The site on this bacterial gamma carbonic anhydrase family protein posed a mixed chemical problem. It consisted mostly of loops, in which acidic and basic side chains lay among exposed backbone groups and small nonpolar patches. A binder covering such a surface has to replace the water around the polar groups while fitting closely against the nonpolar ones.

The target sequence was: MEASLKLQKPTLHEKSFVAEGVCLIGAVTLKEGASVWYNSVLRADLEPIVIGENSNIQDGSVIHVDRGQPTIVGRNVTVGHGVVLHACTIEDDSLVGTGAIVLDGAVIRRRSLLGAGSVVPPRKSFPEGSLILGSPAKVARMLSAEEIEKIAEAARQYRMFWEAYLEKGITAFRK

The starting binder was a nanobody (VHH) of 113 residues: DVQLQASGGGSVQAGGSLRLSCVASQNLSSQFALGWYRQVPGSQRERVALIFGGMTVYAGSVEGRFTISRDNAKNSIYLQMNNLKPEDSAVYYCRAALGKEYWGQGTQVTVSS

This is the structural model for those sequences.
Amino acid sequence: MEASLKLQKPTLHEKSFVAEGVCLIGAVTLKEGASVWYNSVLRADLEPIVIGENSNIQDGSVIHVDRGQPTIVGRNVTVGHGVVLHACTIEDDSLVGTGAIVLDGAVIRRRSLLGAGSVVPPRKSFPEGSLILGSPAKVARMLSAEEIEKIAEAARQYRMFWEAYLEKGITAFRK
Amino acid sequence: DVQLQASGGGSVQAGGSLRLSCVASQNLSSQFALGWYRQVPGSQRERVALIFGGMTVYAGSVEGRFTISRDNAKNSIYLQMNNLKPEDSAVYYCRAALGKEYWGQGTQVTVSS
């Protein structure tokens, strides 16, 4: 028997950022330093969505869940523009390139880079520290220490960006 | 199919503590989303706590007071409930899900003021 569940409200850390046009529905948690950028949709109506510390969900991204499969984004993760995350896990210190699609049960392990436009099929996982490319996505090689550091820098930069946006009072132009 | 047996409910005064237990009929892999939910008659069932992939998620109304945990050796999921309030009174259900959902039969928690 499937039970009807109460739709829960988002829980946003006081030091987090939600840009204009973002839709948050249900059990969405933003941890300290997390940011969600313009026109993204995070819909946690069946299971929770968690966005870990200092992680950023860039403009136009869509995150959903499935029954029994939350979507978890770890700490210090960058999720590029127009990404689709569906019932998957993105572990700490990883980068999901612009326009990538990550499907149900897939796991992007820590310190990995998923190349722009890549498609990760359901339930696929790859070694830690992988460069992952293609549709269907496959390991291309292991990342260098320099590449891993660039991922960390991207997360730090987005934290500085949203803090500056708040401080300067940046708002979307409307006509 | 997974069978879940919930226990540990009872009556307690406000400010008190209870520990709920849920035993699964078989080992549950780390891929299962495991949780505790509660329901008051006439209302929808609500998620109280969830554990998945090493992460825990709590309803705002219980954060800081309730703790979910699992013991893989005993195929068990626990909910430690501290500083209980009358509004915590409900039937508590454990749940295990991996695509398909499995529910325990429920255990009543009653908190008097």

All structures and effects described here were computed, with outcomes judged from interface scores, and none was measured in an experiment. Residues are numbered sequentially along each chain, with no antibody numbering scheme.

The first mutant carried Gly53Asn in the binder's CDR2, where the glycine had made no lasting contact with the target. The predicted effect was negative, and the starting design was kept. The mutant could not be placed reliably on the target, so no contacts explained the loss. The loop may have needed the small size or backbone freedom of glycine.

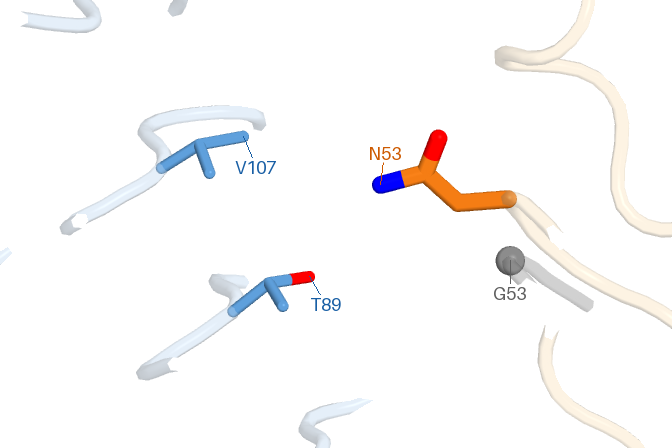
Gly53Asn is shown near target Thr89 and Val107, with the old side chain in gray, the new one in orange and target residues in blue. Here and below, any dashes link polar atoms that lie close in one sampled model; only those that persist from model to model count as bonds in the text.

Ser30Tyr put a large aromatic ring in CDR1, in place of a serine with no consistent partner on the target. This mutant was far inferior to the starting design by the score and was dropped. Its binding position was uncertain, which suggested only that this version of the interface did not accommodate the ring.

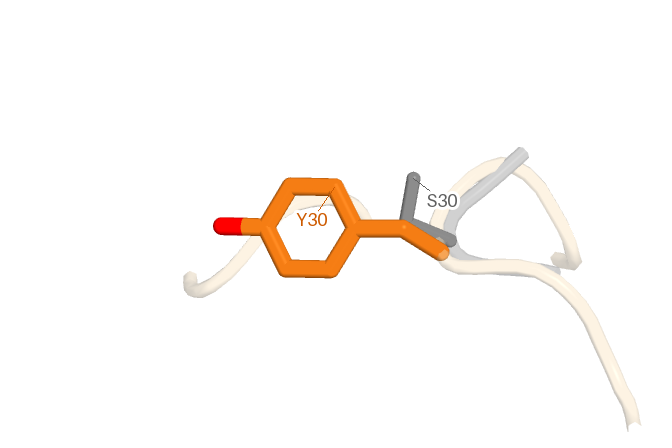
Ser30Tyr is laid onto the earlier design's pose, with no target residue close enough to be drawn.

Phe52Leu, Met55Leu and Ala59Ser were made together in CDR2. Phe52 had rested on target Pro70 and Ile72, Met55 had lain against target Val50 and Ile72, and Ala59 had grazed target Gln8. Predicted affinity was essentially unchanged, so the starting design stayed. The binder shifted, with Leu52 keeping the old partners, Leu55 meeting target Ile72, Gly74, Thr89 and Glu91, and Ser59 finding no stable contact. Binder Gln31 gained hydrogen bonds to the backbone of target Gly105 and Arg123, while the framework lost its packing on target Leu5. These gains and losses may have cancelled.

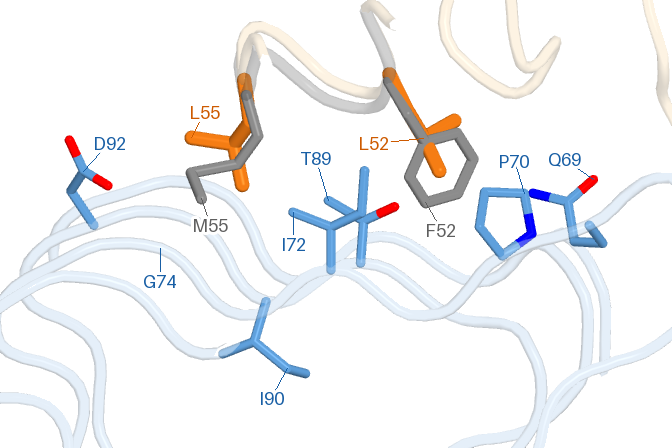
Met55Leu and Phe52Leu are shown near target Pro70, Ile72, Gly74 and Thr89, with the old binder laid onto the new pose.

In CDR3, Arg95Gln was combined with Ala97Ser and Leu98Ser. Arg95 had formed a salt bridge with target Glu47, while Ala97 had brushed target Gly68 and Leu98 had brushed both Gly68 and Gln69. The predicted effect was strongly negative, and the set was discarded. No dependable model of the complex emerged. Removal of the salt bridge was a plausible cause, although the substitutions could not be judged separately.

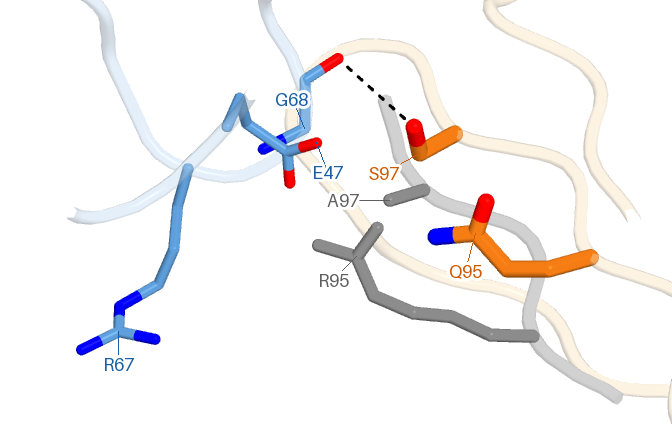
Arg95Gln and Ala97Ser are shown with target Glu47, Arg67 and Gly68.

Another mutant joined Phe52Lys in CDR2 with Gly99Lys and Glu101Ile in CDR3. Phe52 had covered target Pro70 and Ile72, and Gly99 had only skimmed target Arg67 and Gly68. Glu101 had leaned on target Arg67, close to the like charges of target Glu2 and Glu47. Predicted affinity was higher, and this became the best design so far.

Lys52 kept the old packing and added hydrogen bonds to target Gln69 and the backbone of Pro70. Ile101 lay against target Arg67 and Gly68, and Lys99 against target Arg123 despite their shared positive charge. The binder also moved, giving up framework packing on target Leu5 and Lys6 while its Gln31 bonded to the backbone of target Gly105 and Arg123. Relief of acidic repulsion and the new hydrogen bonds may both have helped, but no single substitution could be credited.

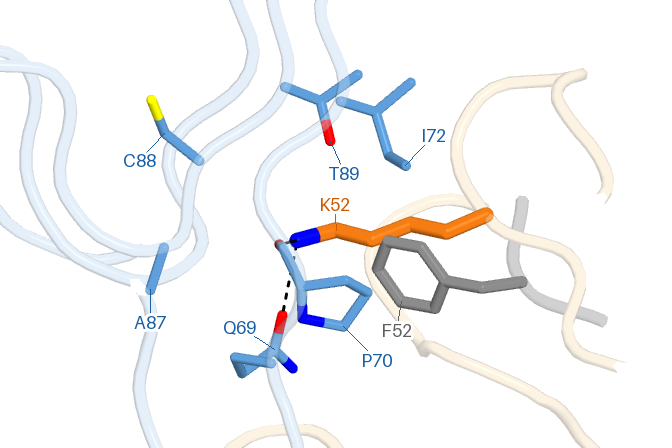
Phe52Lys is shown among target Gln69, Pro70, Ile72, Ala87 and Thr89.

Ala33Leu in CDR1, Gly53Arg in CDR2 and Ala97Gly in CDR3 were added to that design. Ala33 had sat against target Pro70, and Gly53 had just reached target Thr89. Ala97 had touched target Gly68 and bonded through its backbone to target Gln69. By the score the mutant was far inferior, and it was not kept. It had no well-defined placement, so the cause remained open. Crowding at positions 33 and 53, or a loosened CDR3, could have contributed.

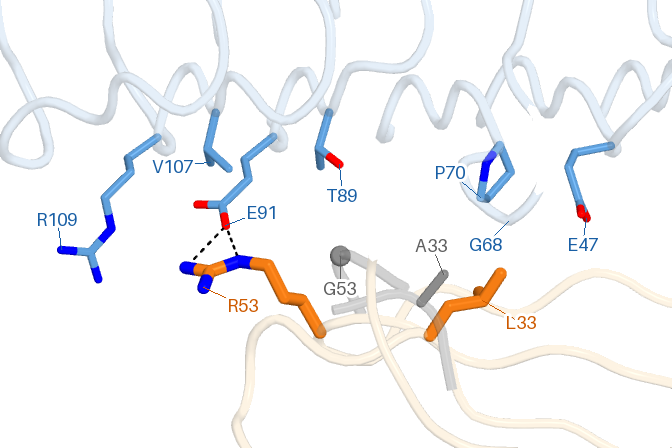
Ala33Leu and Gly53Arg are shown with target Gly68, Pro70, Thr89, Glu91 and Val107.

Ala33Pro changed only the binder alanine that rested on target Pro70. Predicted affinity was lower than for the best design so far, and alanine stayed. Proline kept that contact, and binder Lys52 gained a hydrogen bond to target Thr89. However, Lys52 lost its bond to target Gln69, and binder Gln31 lost its bonds to the backbone of target Gly105 and Arg123. The rigid ring probably disturbed the way CDR1 and its neighbours met the target.

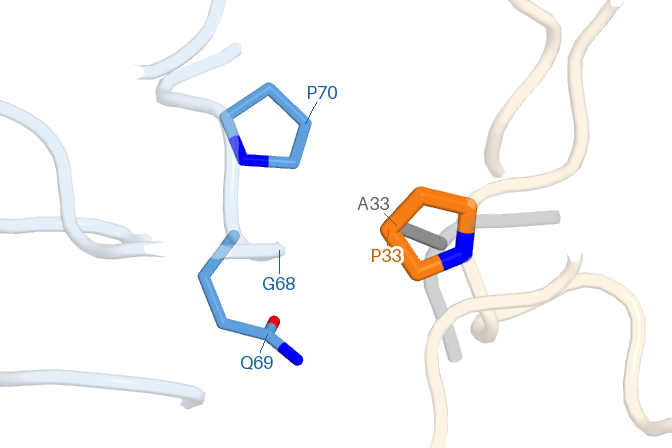
Ala33Pro is shown beside target Gly68, Gln69 and Pro70.

Ala97Ser was then made alone, at the CDR3 alanine that touched target Gly68 and bonded through its backbone to target Gln69. The predicted effect was positive, and the substitution was carried forward. Serine preserved both contacts and added a hydrogen bond to the backbone of Gly68. Its hydroxyl seemed small enough to satisfy an exposed peptide group without displacing anything. The earlier loss with Arg95Gln and Leu98Ser therefore probably owed more to those substitutions, though the background had differed.

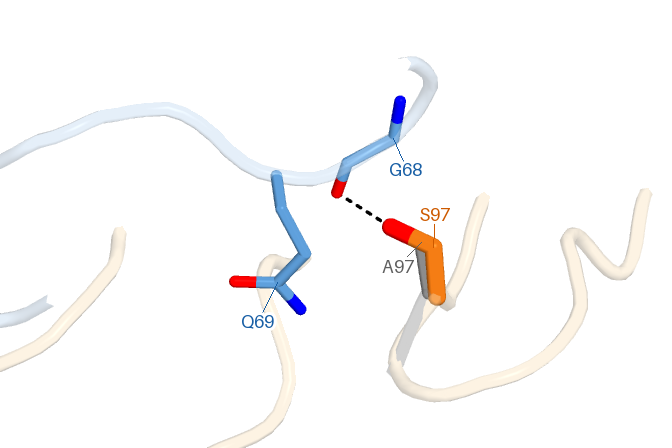
Ala97Ser is shown against target Gly68 and Gln69.

Arg95Tyr replaced the CDR3 arginine that paired with target Glu47 by a neutral aromatic residue. The mutant was inferior by the score and was set aside. Tyr95 made only glancing contact with target Gly68. Target Glu47 instead took a hydrogen bond from binder Tyr37 and a salt bridge from binder Arg47, which apparently did not make up for the lost pairing.

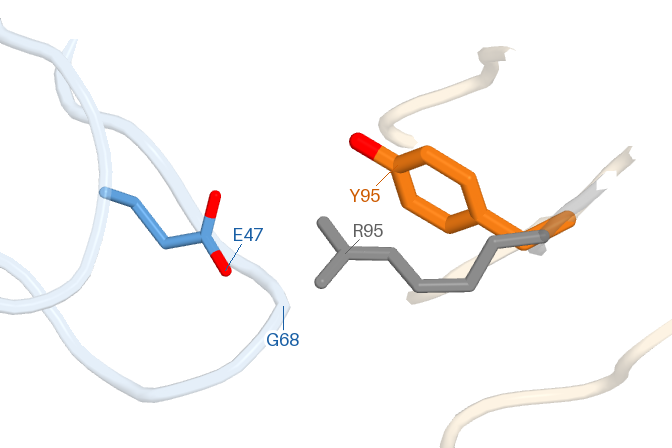
Arg95Tyr is shown with target Glu47 and Gly68.

Arg95Lys exchanged the same partner of target Glu47 for another basic residue. Predicted affinity fell, and arginine was retained. Lysine still formed the salt bridge, so the contacts did not explain the difference. Charge alone appeared insufficient, and the longer reach and flat, hydrogen-bonding guanidinium group of arginine may have mattered.

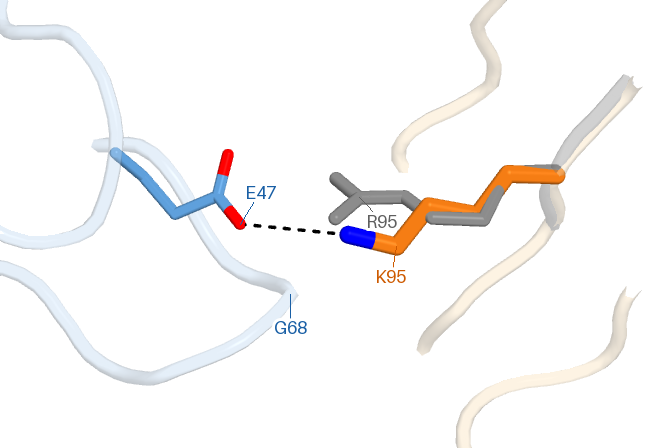
Arg95Lys is shown with target Glu47 and Gly68.

Gln31Ser, Val57Pro and Leu98Glu altered CDR1, CDR2 and CDR3 together. The Gln31 side chain had bonded to the backbone of target Gly105 and Arg123 and rested on Val107, while its own backbone bonded to target Gln69. Val57 had touched target Pro48, and Leu98 target Arg123. The combination had a negative predicted effect and was not adopted.

Ser31 kept the Gln69 bond but merely touched Gly105 and Arg123. Pro57 lay on target Val50 and Ile72, Glu98 met Arg123 without forming a salt bridge, and binder Glu63 gained one with target Lys31. Serine was probably too short to make glutamine's hydrogen bonds, although the other substitutions may have shared in the loss.

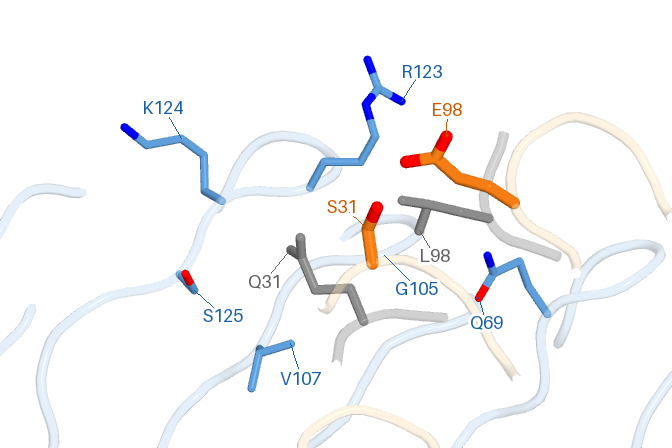
Gln31Ser and Leu98Glu are shown near target Gln69, Gly105, Val107 and Arg123.

Arg95Asn put a short, neutral amide where the binder's arginine had paired with target Glu47. By the score this was inferior to the best design so far, which stood. Asn95 had no persistent target contact, and binder Arg47 formed a salt bridge with Glu47. As with tyrosine, a charge supplied by the framework seemed a poor replacement for arginine in CDR3.

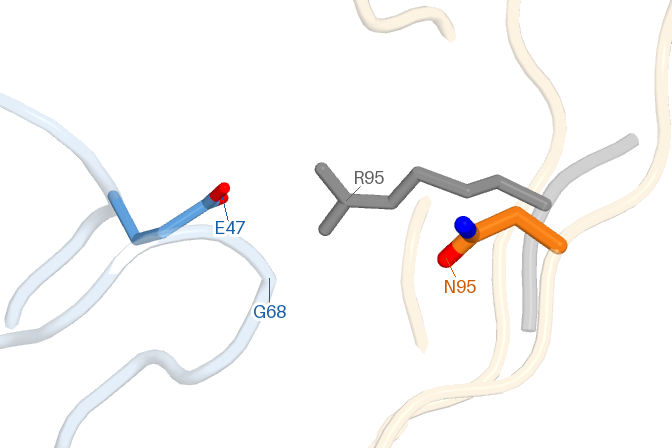
Arg95Asn is shown with target Glu47 and Gly68.

Ile101Trp enlarged the CDR3 side chain that lay against target Arg67 and Gly68. Predicted affinity was much lower, so isoleucine remained. Tryptophan still touched Arg67 but no longer Gly68. That small change in contacts hardly accounted for so large a loss, but the broad indole may have fitted poorly against this loop.

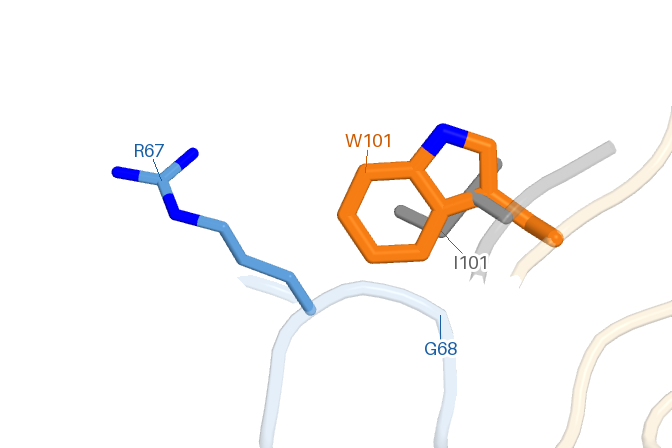
Ile101Trp is shown beside target Arg67 and Gly68.

Ser30Tyr was tried on the current design, in which the CDR1 serine lightly touched target Arg109. The mutant was superior by the score and became the best design so far. Tyr30 hydrogen-bonded to target Glu91 and lay against Glu91, Val107 and Arg109. Binder Val57 moved from target Pro48 to Val50 and Ile72, binder Gln31 lost its bond to target Gly105, and binder Ala33 lost contact with target Pro70.

The same substitution had been strongly unfavorable in the starting design. The intervening shift of the binder had probably brought position 30 within reach of a surface that suited both the ring and its hydroxyl.

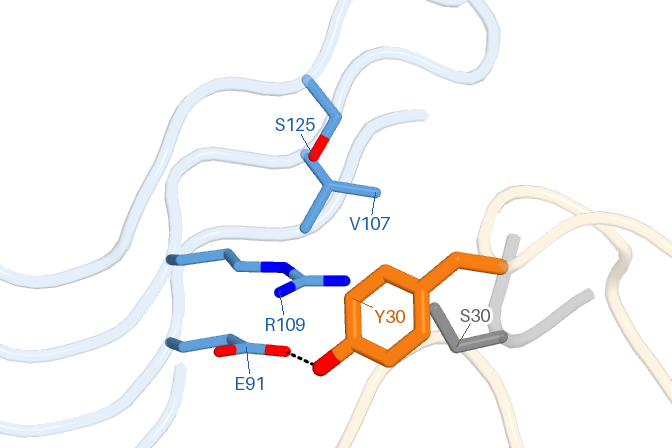
Ser30Tyr is shown among target Glu91, Val107, Arg109 and Ser125.

Lys52Arg changed the CDR2 lysine, which by then bonded to target Gln69 and the backbone of Pro70 and Ala87, and rested on Pro70 and Ile72. Predicted affinity rose, and arginine was carried forward. It kept those hydrogen bonds but packed against target Thr89 and Val107 instead. Binder Met55 also gained contact with target Thr89 and Asp92, and binder Gln31 with target Ser125. The likely benefit was a better fit around the same polar partners.

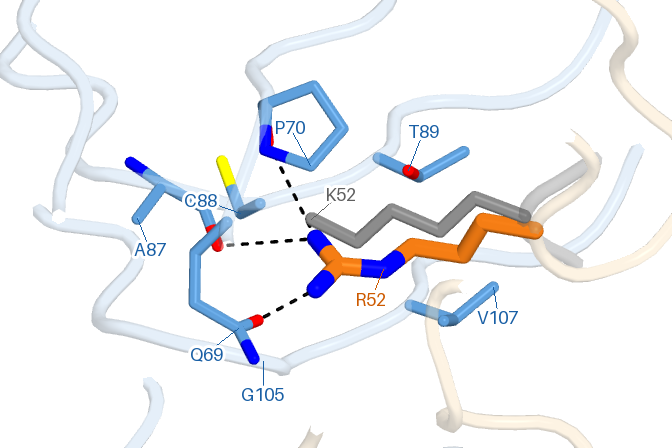
Lys52Arg is shown with target Gln69, Pro70, Ala87, Thr89 and Val107.

Gly54Tyr added a ring to a CDR2 residue whose backbone had bonded to target Glu91. The predicted effect was about neutral, and glycine was kept. Tyr54 lay against target Glu91 and Asp92 and hydrogen-bonded to both the side chain and backbone of Asp92. Meanwhile binder Arg52 lost its bond to target Ala87, and both it and binder Met55 lost contact with target Thr89. The new contacts seemed to come at the price of existing ones.

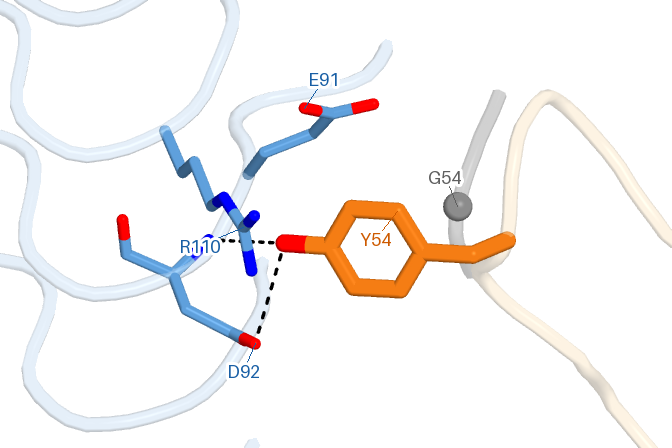
Gly54Tyr is shown near target Glu91, Asp92 and Arg110.

The best design overall carried Ser30Tyr, Phe52Arg, Ala97Ser, Gly99Lys and Glu101Ile. It was far superior to the start by the score, and its interface was predicted with confidence.

Its sequence was: DVQLQASGGGSVQAGGSLRLSCVASQNLSYQFALGWYRQVPGSQRERVALIRGGMTVYAGSVEGRFTISRDNAKNSIYLQMNNLKPEDSAVYYCRASLKKIYWGQGTQVTVSS

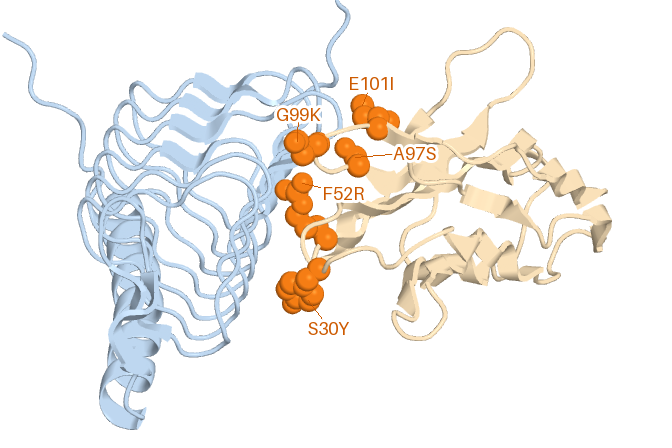
The whole final complex is shown with the target in pale blue, the binder in pale orange and the side chains that differ from the start as orange spheres.

Overall, the predictions favored a binder that hydrogen-bonded to the exposed backbone of the target's loops and packed closely beside those bonds. Binder position 52 did best with arginine, reaching target Gln69 and the backbone of Pro70 and Ala87. Position 97 preferred a small hydroxyl facing target Gly68, and position 95 preferred arginine, even over lysine, opposite target Glu47. Tyrosine at 30 suited target Glu91, Val107 and Arg109, but only in the shifted binder. With less certainty, since the evidence came partly from combined substitutions, the predictions also favored a long amide at 31 and a medium-sized aliphatic residue at 101. Binder Leu50, Met55 and Val57 covered the nonpolar patch of target Pro48, Val50, Pro70 and Ile72.

The predictions argued against replacing binder Arg95, enlarging Gly53, putting proline at 33 or tryptophan at 101, and probably against leaving an acid at 101 near target Glu47. Added contacts brought no predicted gain when they merely replaced others of similar worth.